# Design review: a helical minibinder for a Triticinae phosphotransfer protein

The starting design is a 69-residue minibinder that lays two helices against a histidine-containing phosphotransfer protein from Triticinae. All structures and binding effects described here are computed, and none has been measured.

Target sequence: MAAAAIRGQINVLIATMFNTGLVDDAFLQLQRMREQGRETPAHVVEVMNRFLIDAERIINDISGLMINEPEVDFDKVDGLVQQLKVTCSSVGAKRLNLCCVQHFSPEAKNKEGYLEALGRVRFQFYDLRSMFKIIMEVVPYVHMLYFYYQLLTSIIIH

Starting design: MDEVQEEIDRLDRDYAKRGLKNVLEFAKLLEESPSPDEAEKAIYGFLKIQDEDYKRFLEDFREIIRKEK

Structure prediction before any mutation:
């Protein structure tokens, strides 16, 4: 498979992530920094990897508070959820951020509600991680964004 | 409690592998697409698979949590 074809695949992935709301413009800006020559591919990979490490740690800490304790300290959970939302914003992880906002809500502030929210957040994180790992492994090959962006926009906006 | 966390970790790994496989298949189908119509089918197919995996993950996660009650 030619390098141009691999770059086409990654451009489509990034466009899909943006057009489906998985990421926002901050994520696209991070990818553009690499292409503009200011930031090395290694720096972009480092930023993405640090997010994955931090987010997973926070999610696991929430899980511990919710699952391993006989009584749930909801204020501590809310504090960790806020940290996760801030971390998401830094890399443009839009869907995960919105998942936190939507499901860790005052109406869901009980053990059953927050456990449901936790499951939703865990999946959204691992879905995002799968896509990030592909991008980080082939990031120098991303060039063909506009073709697939145009196609995805015509499908999703409608 | 350690058993619940281990089951959750296993569930996470299983669905991360599914997600990676789904994304790689999607990228391949788009690369091979001869027209916008075929690319559109690949995109909708991918979105449907991801939604199905999401629903299945939630059911599996709920089952793990329910066993601890």
């Amino acid at each position: 498979m030619a390098a141009a074809a691999i770059r086409g695949q990654i451009n489509v992935l990034i466009a899909t992530m943006f057009n489906t709301g998985l990421v926002d413009d901050a994520f696209l800006q991070l990818q553009r920094m690499r292409e503009q020559g200011r930031e090395t591919p290694a720096h972009v990979v480092e930023v993405m990897n640090r997010f994955l490490i931090d987010a997973e740690r926070i999610i696991n800490d929430i899980s511990g508070l919710m699952i391993n304790e006989p009584e749930v300290d909801f204020d501590k959970v809310d504090g960790l959820v806020q940290q996760l939302k801030v971390t998401c914003s830094s890399v443009g992880a839009k869907r995960l951020n919105l998942c936190c906002v939507q499901h860790f809500s005052p109406e869901a502030k009980n053990k059953e509600g927050y456990l449901e929210a936790l499951g939703r957040v865990r999946f959204q994180f691992y879905d995002l991680r799968s896509m990030f790992k592909i991008i980080m492994e082939v990031v120098p090959y991303v060039h063909m964004l506009y073709f697939y962006y145009q196609l995805l926009t015509s499908i999703i906006i409608h | 409690m350690d058993e619940v966390q281990e089951e959750i970790d296993r569930l996470d790994r299983d669905y991360a592998k599914r997600g990676l496989k789904n994304v790689l298949e999607f990228a391949k189908l788009l690369e091979e697409s001869p027209s916008p119509d075929e690319a559109e089918k690949a995109i909708y197919g991918f979105l449907k698979i991801q939604d199905e995996d999401y629903k299945r993950f939630l059911e599996d996660f709920r089952e793990i949590i329910r066993k601890e009650k």

Binder helix 2 runs along the target helix bearing Gly119, Arg120 and Phe123. Binder helix 1 touches target Ile67, Arg122 and Ile134. Each mutant is made from, and compared with, the baseline, meaning the best design so far.

## Around target Arg120, Arg122 and Phe123

Y54E replaces a binder tyrosine that hydrogen-bonds to target Arg120 and packs against it and Phe123. The predicted effect is positive, and the mutation is kept. Glu54 still touches Phe123 and hydrogen-bonds to target Gln124. An acid probably suits this polar spot beside an arginine.

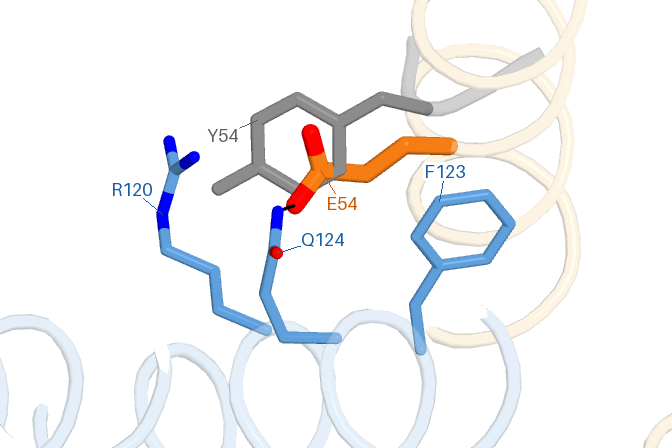
Y54E near target Arg120, Phe123 and Gln124, with the old side chain gray, the new one orange and target residues blue. Here and below, any dashes link polar atoms that lie close in one sampled model; a bond that most other predictions lack is treated as absent in the text.

D12I removes the binder aspartate that forms a salt bridge with target Arg122. This mutant scores below the baseline and is dropped. Ile12 rests on target Arg122 and Tyr126, but nonpolar contact apparently cannot replace the charge pair.

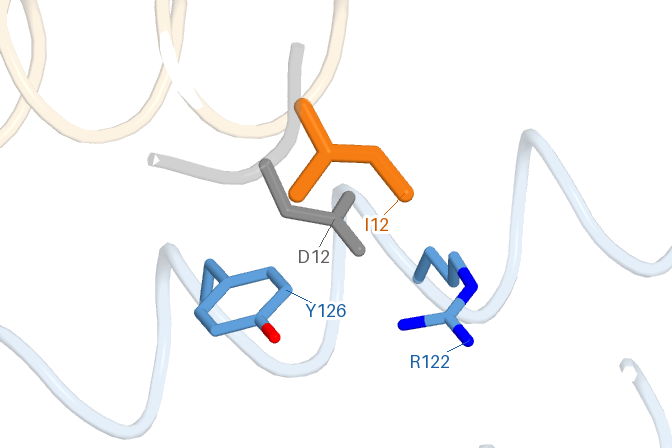
D12I with target Arg122 and Tyr126.

F26Y and F57E come together. Binder Phe26 sits against target Leu13 and Ile134, and Phe57 against Gly119, Arg122 and Phe123. The mutant is a far poorer predicted binder, so neither mutation stays. No reliable pose emerges. Putting polar groups on nonpolar surfaces may be costly, but the two effects cannot be separated.

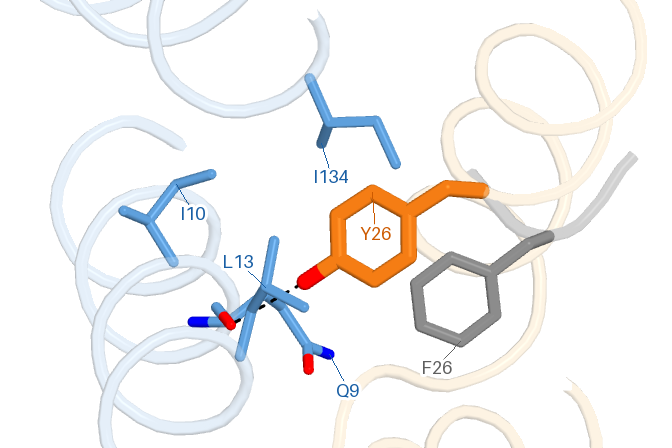
F26Y with target Gln9, Ile10, Leu13 and Ile134.

F57Y adds a hydroxyl to that same binder ring over target Gly119, Arg122 and Phe123. It is predicted to strengthen binding and joins the baseline. Tyr57 keeps Gly119 and Phe123 while the pose shifts, bringing binder Asp12 onto target Tyr126 and binder Val23 onto target Leu13. The gain may come from this reseating more than from the ring's own contacts.

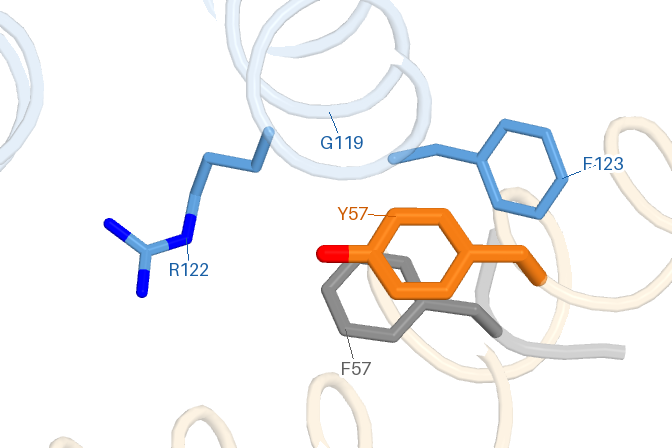
F57Y with target Gly119, Arg122 and Phe123.

D12Y changes binder Asp12, which now touches target Tyr126 as well as pairing with Arg122. The predicted effect is strongly negative, and Asp12 stays. The complex has no dependable pose. As with isoleucine, losing the charge pair is a likely cause, perhaps worsened by bulk.

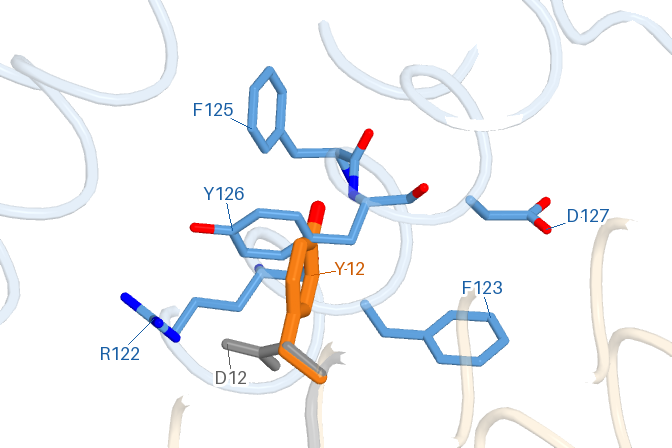
D12Y laid onto the earlier design's pose, with target Arg122, Phe123, Phe125, Tyr126 and Asp127.

## Toward target Glu137, Asn68 and Leu13

L20R and L58M alter a binder leucine on target Ser130 and Ile134, and another on target Gly119 and Arg120. The pair scores far above the baseline and is carried forward. Arg20 retains Ile134 and forms a salt bridge with target Glu137, while Met58 extends its packing to target Glu116. Both long side chains plausibly help by reaching further, though neither is tested alone.

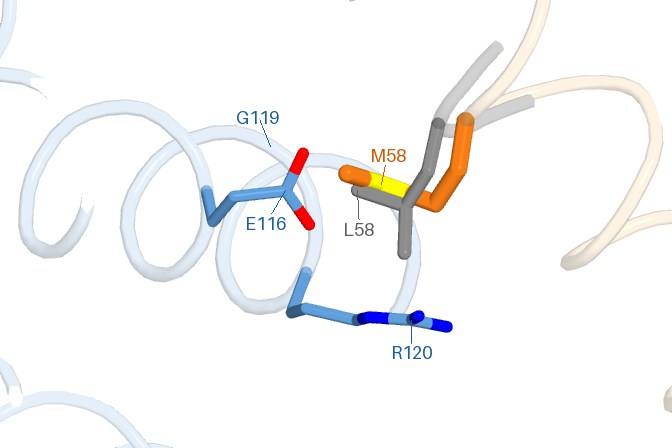
L58M with target Glu116, Gly119 and Arg120.

Q5E changes a binder glutamine that only grazes target Asn60, Ser63, Ile67 and Arg122. Predicted binding is essentially unchanged, and the baseline stands. Glu5 hydrogen-bonds to target Asn68, which may be worth little at an edge where water competes.

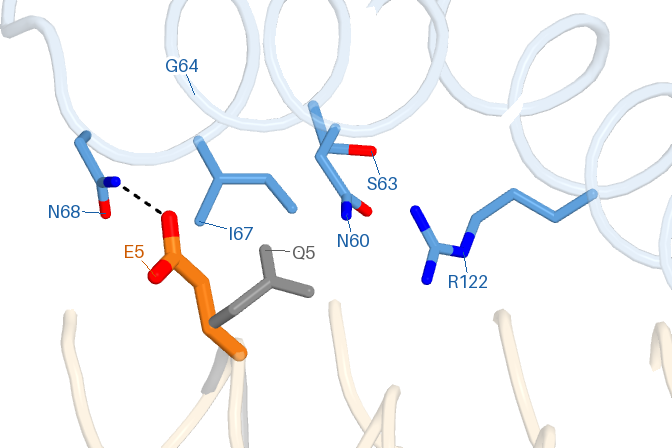
Q5E with target Asn60, Ser63, Gly64, Ile67, Asn68 and Arg122.

M1Q, P36K and E54R form one mutant. Binder Met1 brushes target Ile67 and Asn68, and Pro36 touches target Ile155. Binder Glu54 by now has a salt bridge to target Arg120 alongside its Phe123 and Gln124 contacts. The combination is predicted to weaken binding sharply and is discarded. Gln1 and Lys36 keep the old contacts, whereas Arg54 loses the Gln124 bond and puts positive charge beside Arg120. That repulsion is the likeliest cause, although it is not isolated.

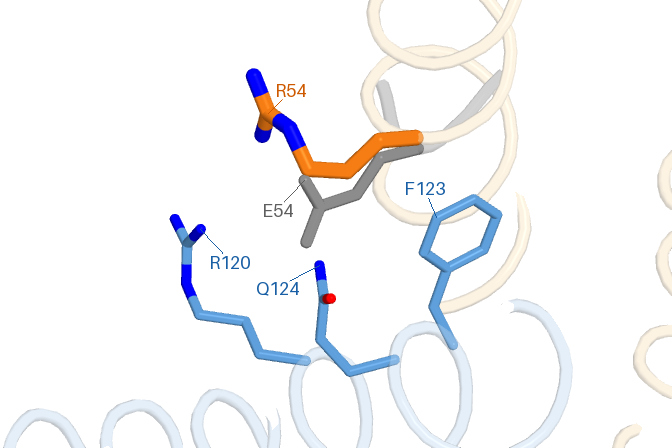
E54R with target Arg120, Phe123 and Gln124.

M1I changes only the binder's first residue, with its faint contact to target Ile67 and Asn68. The mutant scores level with the baseline and is not adopted. Ile1 settles against Asn68, but this terminus is probably too loose to contribute much.

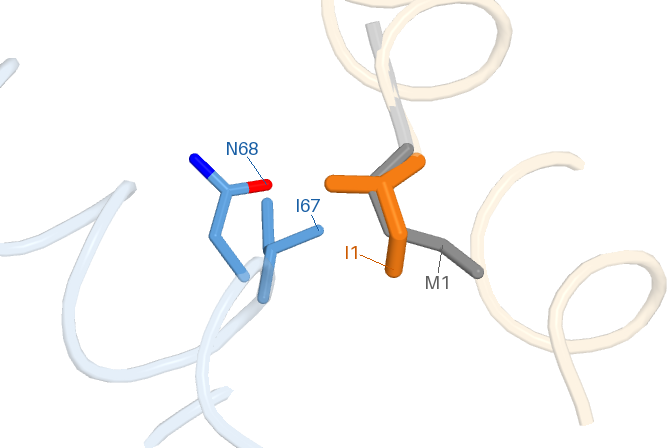
M1I with target Ile67 and Asn68.

Q5E returns, with A27F and A39Q. Binder Gln5 is at the fringe near target Ile67, Ala27 touches target Ile6, and Ala39 has no lasting contact. The result is a better predicted binder, and all three mutations are kept. Phe27 covers target Gln9, Ile10, Leu13 and Ile134, with a backbone hydrogen bond to Gln9. Glu5 again bonds to Asn68, and Gln39 stays clear of the target. Since Q5E alone is neutral, filling this largely nonpolar patch is the probable explanation, though A27F is never tested singly.

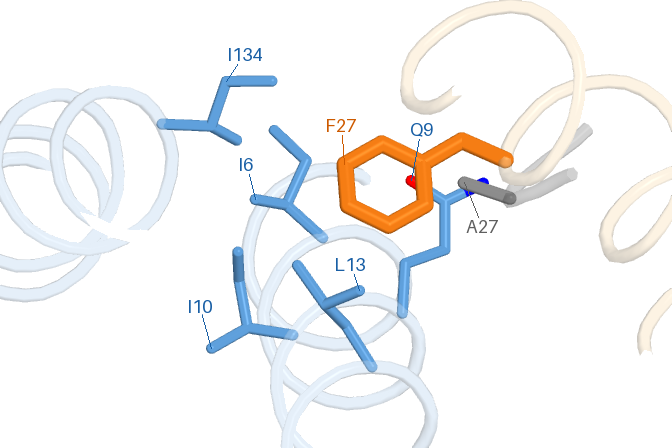
A27F with target Ile6, Gln9, Ile10, Leu13 and Ile134.

## The Phe123 face and its margins

Y15H and Y57R replace binder Tyr15, which skims target Phe123, and Tyr57, which lies on Gly119 and Phe123. The predicted effect is negative, so both tyrosines remain. His15 contacts target Phe123, Tyr126 and Asp127, but Arg57 sits near target Arg122, and binder Asp9 loses its salt bridge to that residue. Charge repulsion may be responsible, though His15 could share the blame.

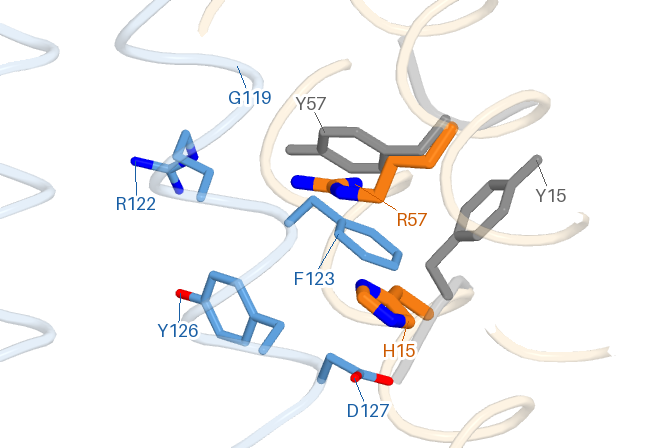
Y57R and Y15H with target Gly119, Arg122, Phe123, Tyr126 and Asp127.

I65V shortens a binder side chain that touches target Ile67 and Leu115. Predicted binding holds steady, and Ile65 is retained. Val65 reaches only Leu115, suggesting that the Ile67 contact is dispensable here.

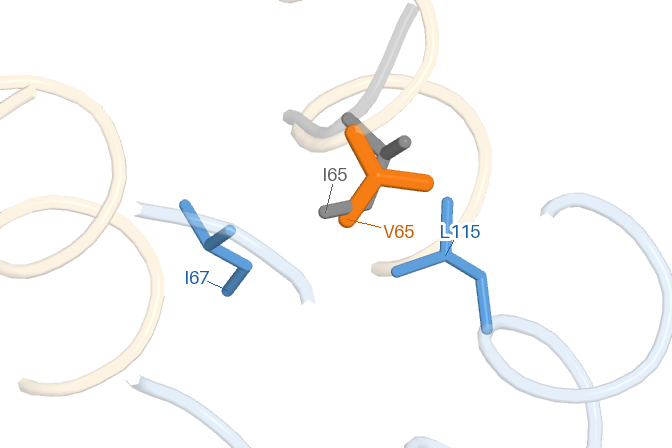
I65V with target Ile67 and Leu115.

V23Y enlarges the binder residue resting on target Ile134. It scores about the same as the baseline and is set aside. Tyr23 hydrogen-bonds to target Asp127 and adds packing on it and Met131, while binder Phe27 loses its hold on target Gln9. These changes may cancel.

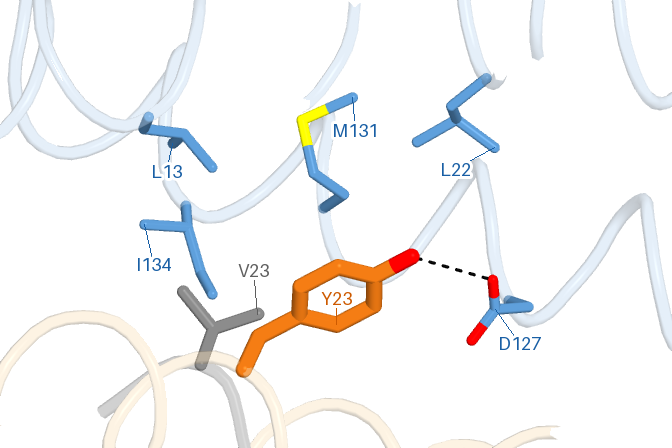
V23Y with target Leu13, Leu22, Asp127, Met131 and Ile134.

F26K replaces the binder ring now lying against target Val12 and Leu13. The mutant scores far below the baseline and is rejected. Lys26 finds no stable contact, and neighboring Phe27 loses its contact with target Ile10 and its hydrogen bond to Gln9. This patch appears to need nonpolar cover that a charged side chain cannot give.

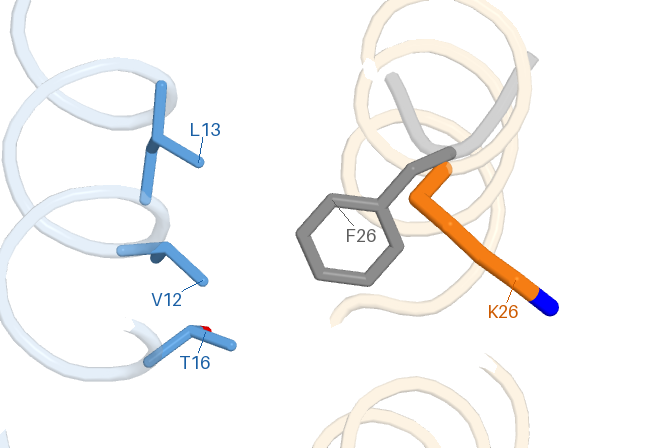
F26K with target Val12, Leu13 and Thr16.

K69R swaps the binder's terminal lysine, which has no consistent target partner. The predicted effect is neutral, and the baseline stays. Arg69 finds no partner either, as might be expected of a similar charge on a loose end.

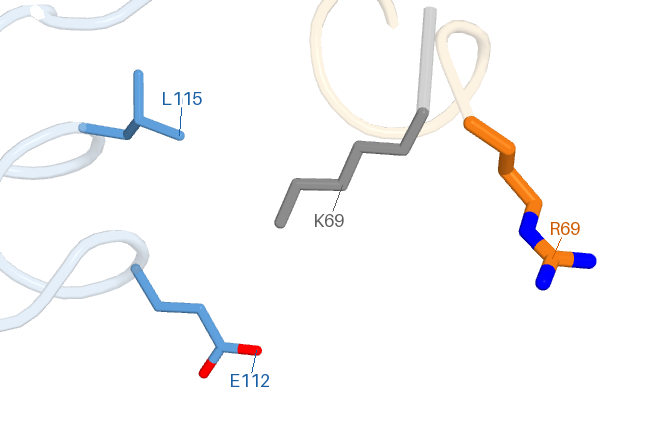
K69R with target Glu112 and Leu115.

Y57G strips away the binder ring on target Gly119 and Phe123. Predicted binding barely moves, and Tyr57 is kept. Gly57 hardly reaches Phe123, which binder Leu11 now contacts. Binder Asp9 and Asp12 lose their salt bridges to target Arg122, while Asp12 hydrogen-bonds to target Tyr126. The contacts do not fully explain this tolerance, but they suggest that the interface can rearrange and that the ring is not essential.

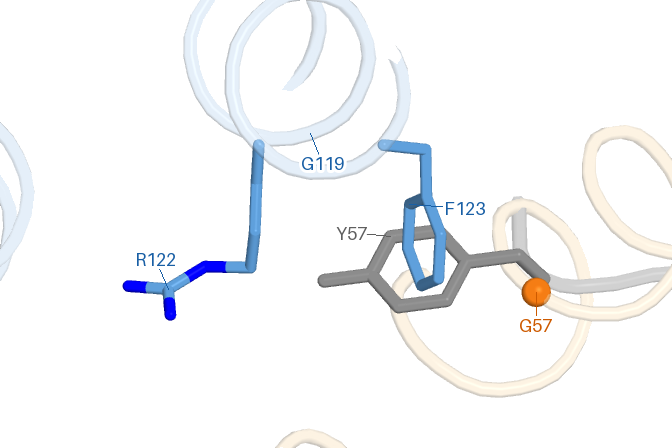
Y57G with target Gly119, Arg122 and Phe123.

R13E and V23T change binder Arg13, which has no regular target contact, and Val23, on target Ile134. The mutant is neither a better nor a poorer predicted binder and is not carried forward. Glu13 stays unengaged, while Thr23 touches target Leu13 and Ile134. Threonine's valine-like shape probably preserves the fit.

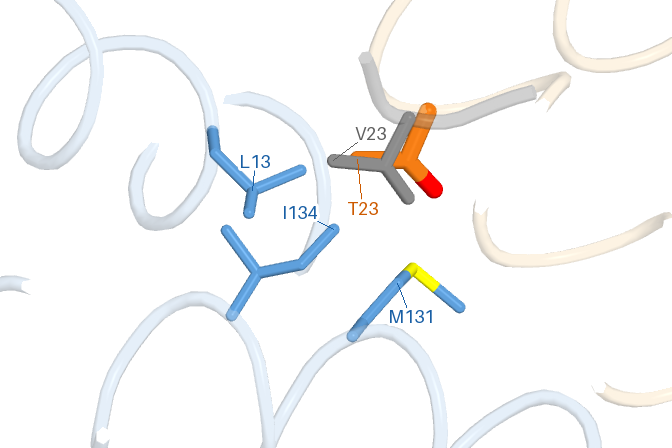
V23T with target Leu13, Met131 and Ile134.

## The resulting interface

The best design carries Q5E, L20R, A27F, A39Q, Y54E, F57Y and L58M. It is a far better predicted binder than the start, and its interface is modelled with confidence.

Final design: MDEVEEEIDRLDRDYAKRGRKNVLEFFKLLEESPSPDEQEKAIYGFLKIQDEDEKRYMEDFREIIRKEK

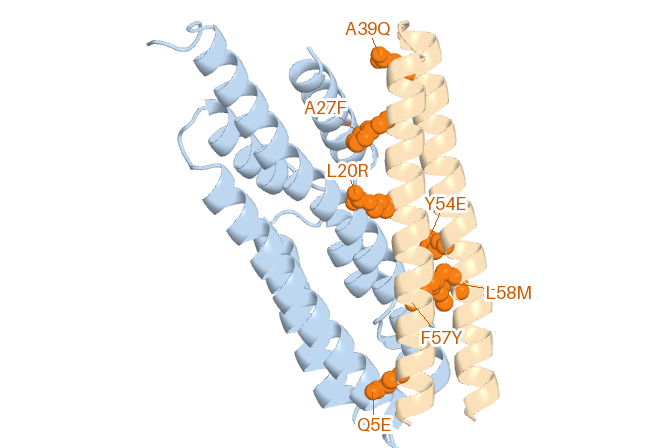
The final complex, with the target pale blue, the binder pale orange and side chains that differ from the start as orange spheres.

## What this target wants

The predictions favor acidic binder residues facing the target's arginines: Asp12 at Arg122, and Glu54 at Arg120 and Gln124. They also favor nonpolar rings at binder positions 26 and 27, covering target Ile10, Val12, Leu13 and Ile134. Binder Arg20, reaching target Glu137, and Met58, lying across target Glu116, Gly119 and Arg120, are favored as a pair.

Tyrosine is preferred to phenylalanine at binder position 57, although glycine is tolerated there. Binder positions 1, 5, 13, 23, 65 and 69 accept the substitutions tried with little predicted change. The predictions argue against replacing binder Asp12 with isoleucine or tyrosine, and against lysine at position 26. Less certainly, because those mutations come in combinations, they disfavor arginine at binder position 54 and either charge at 57.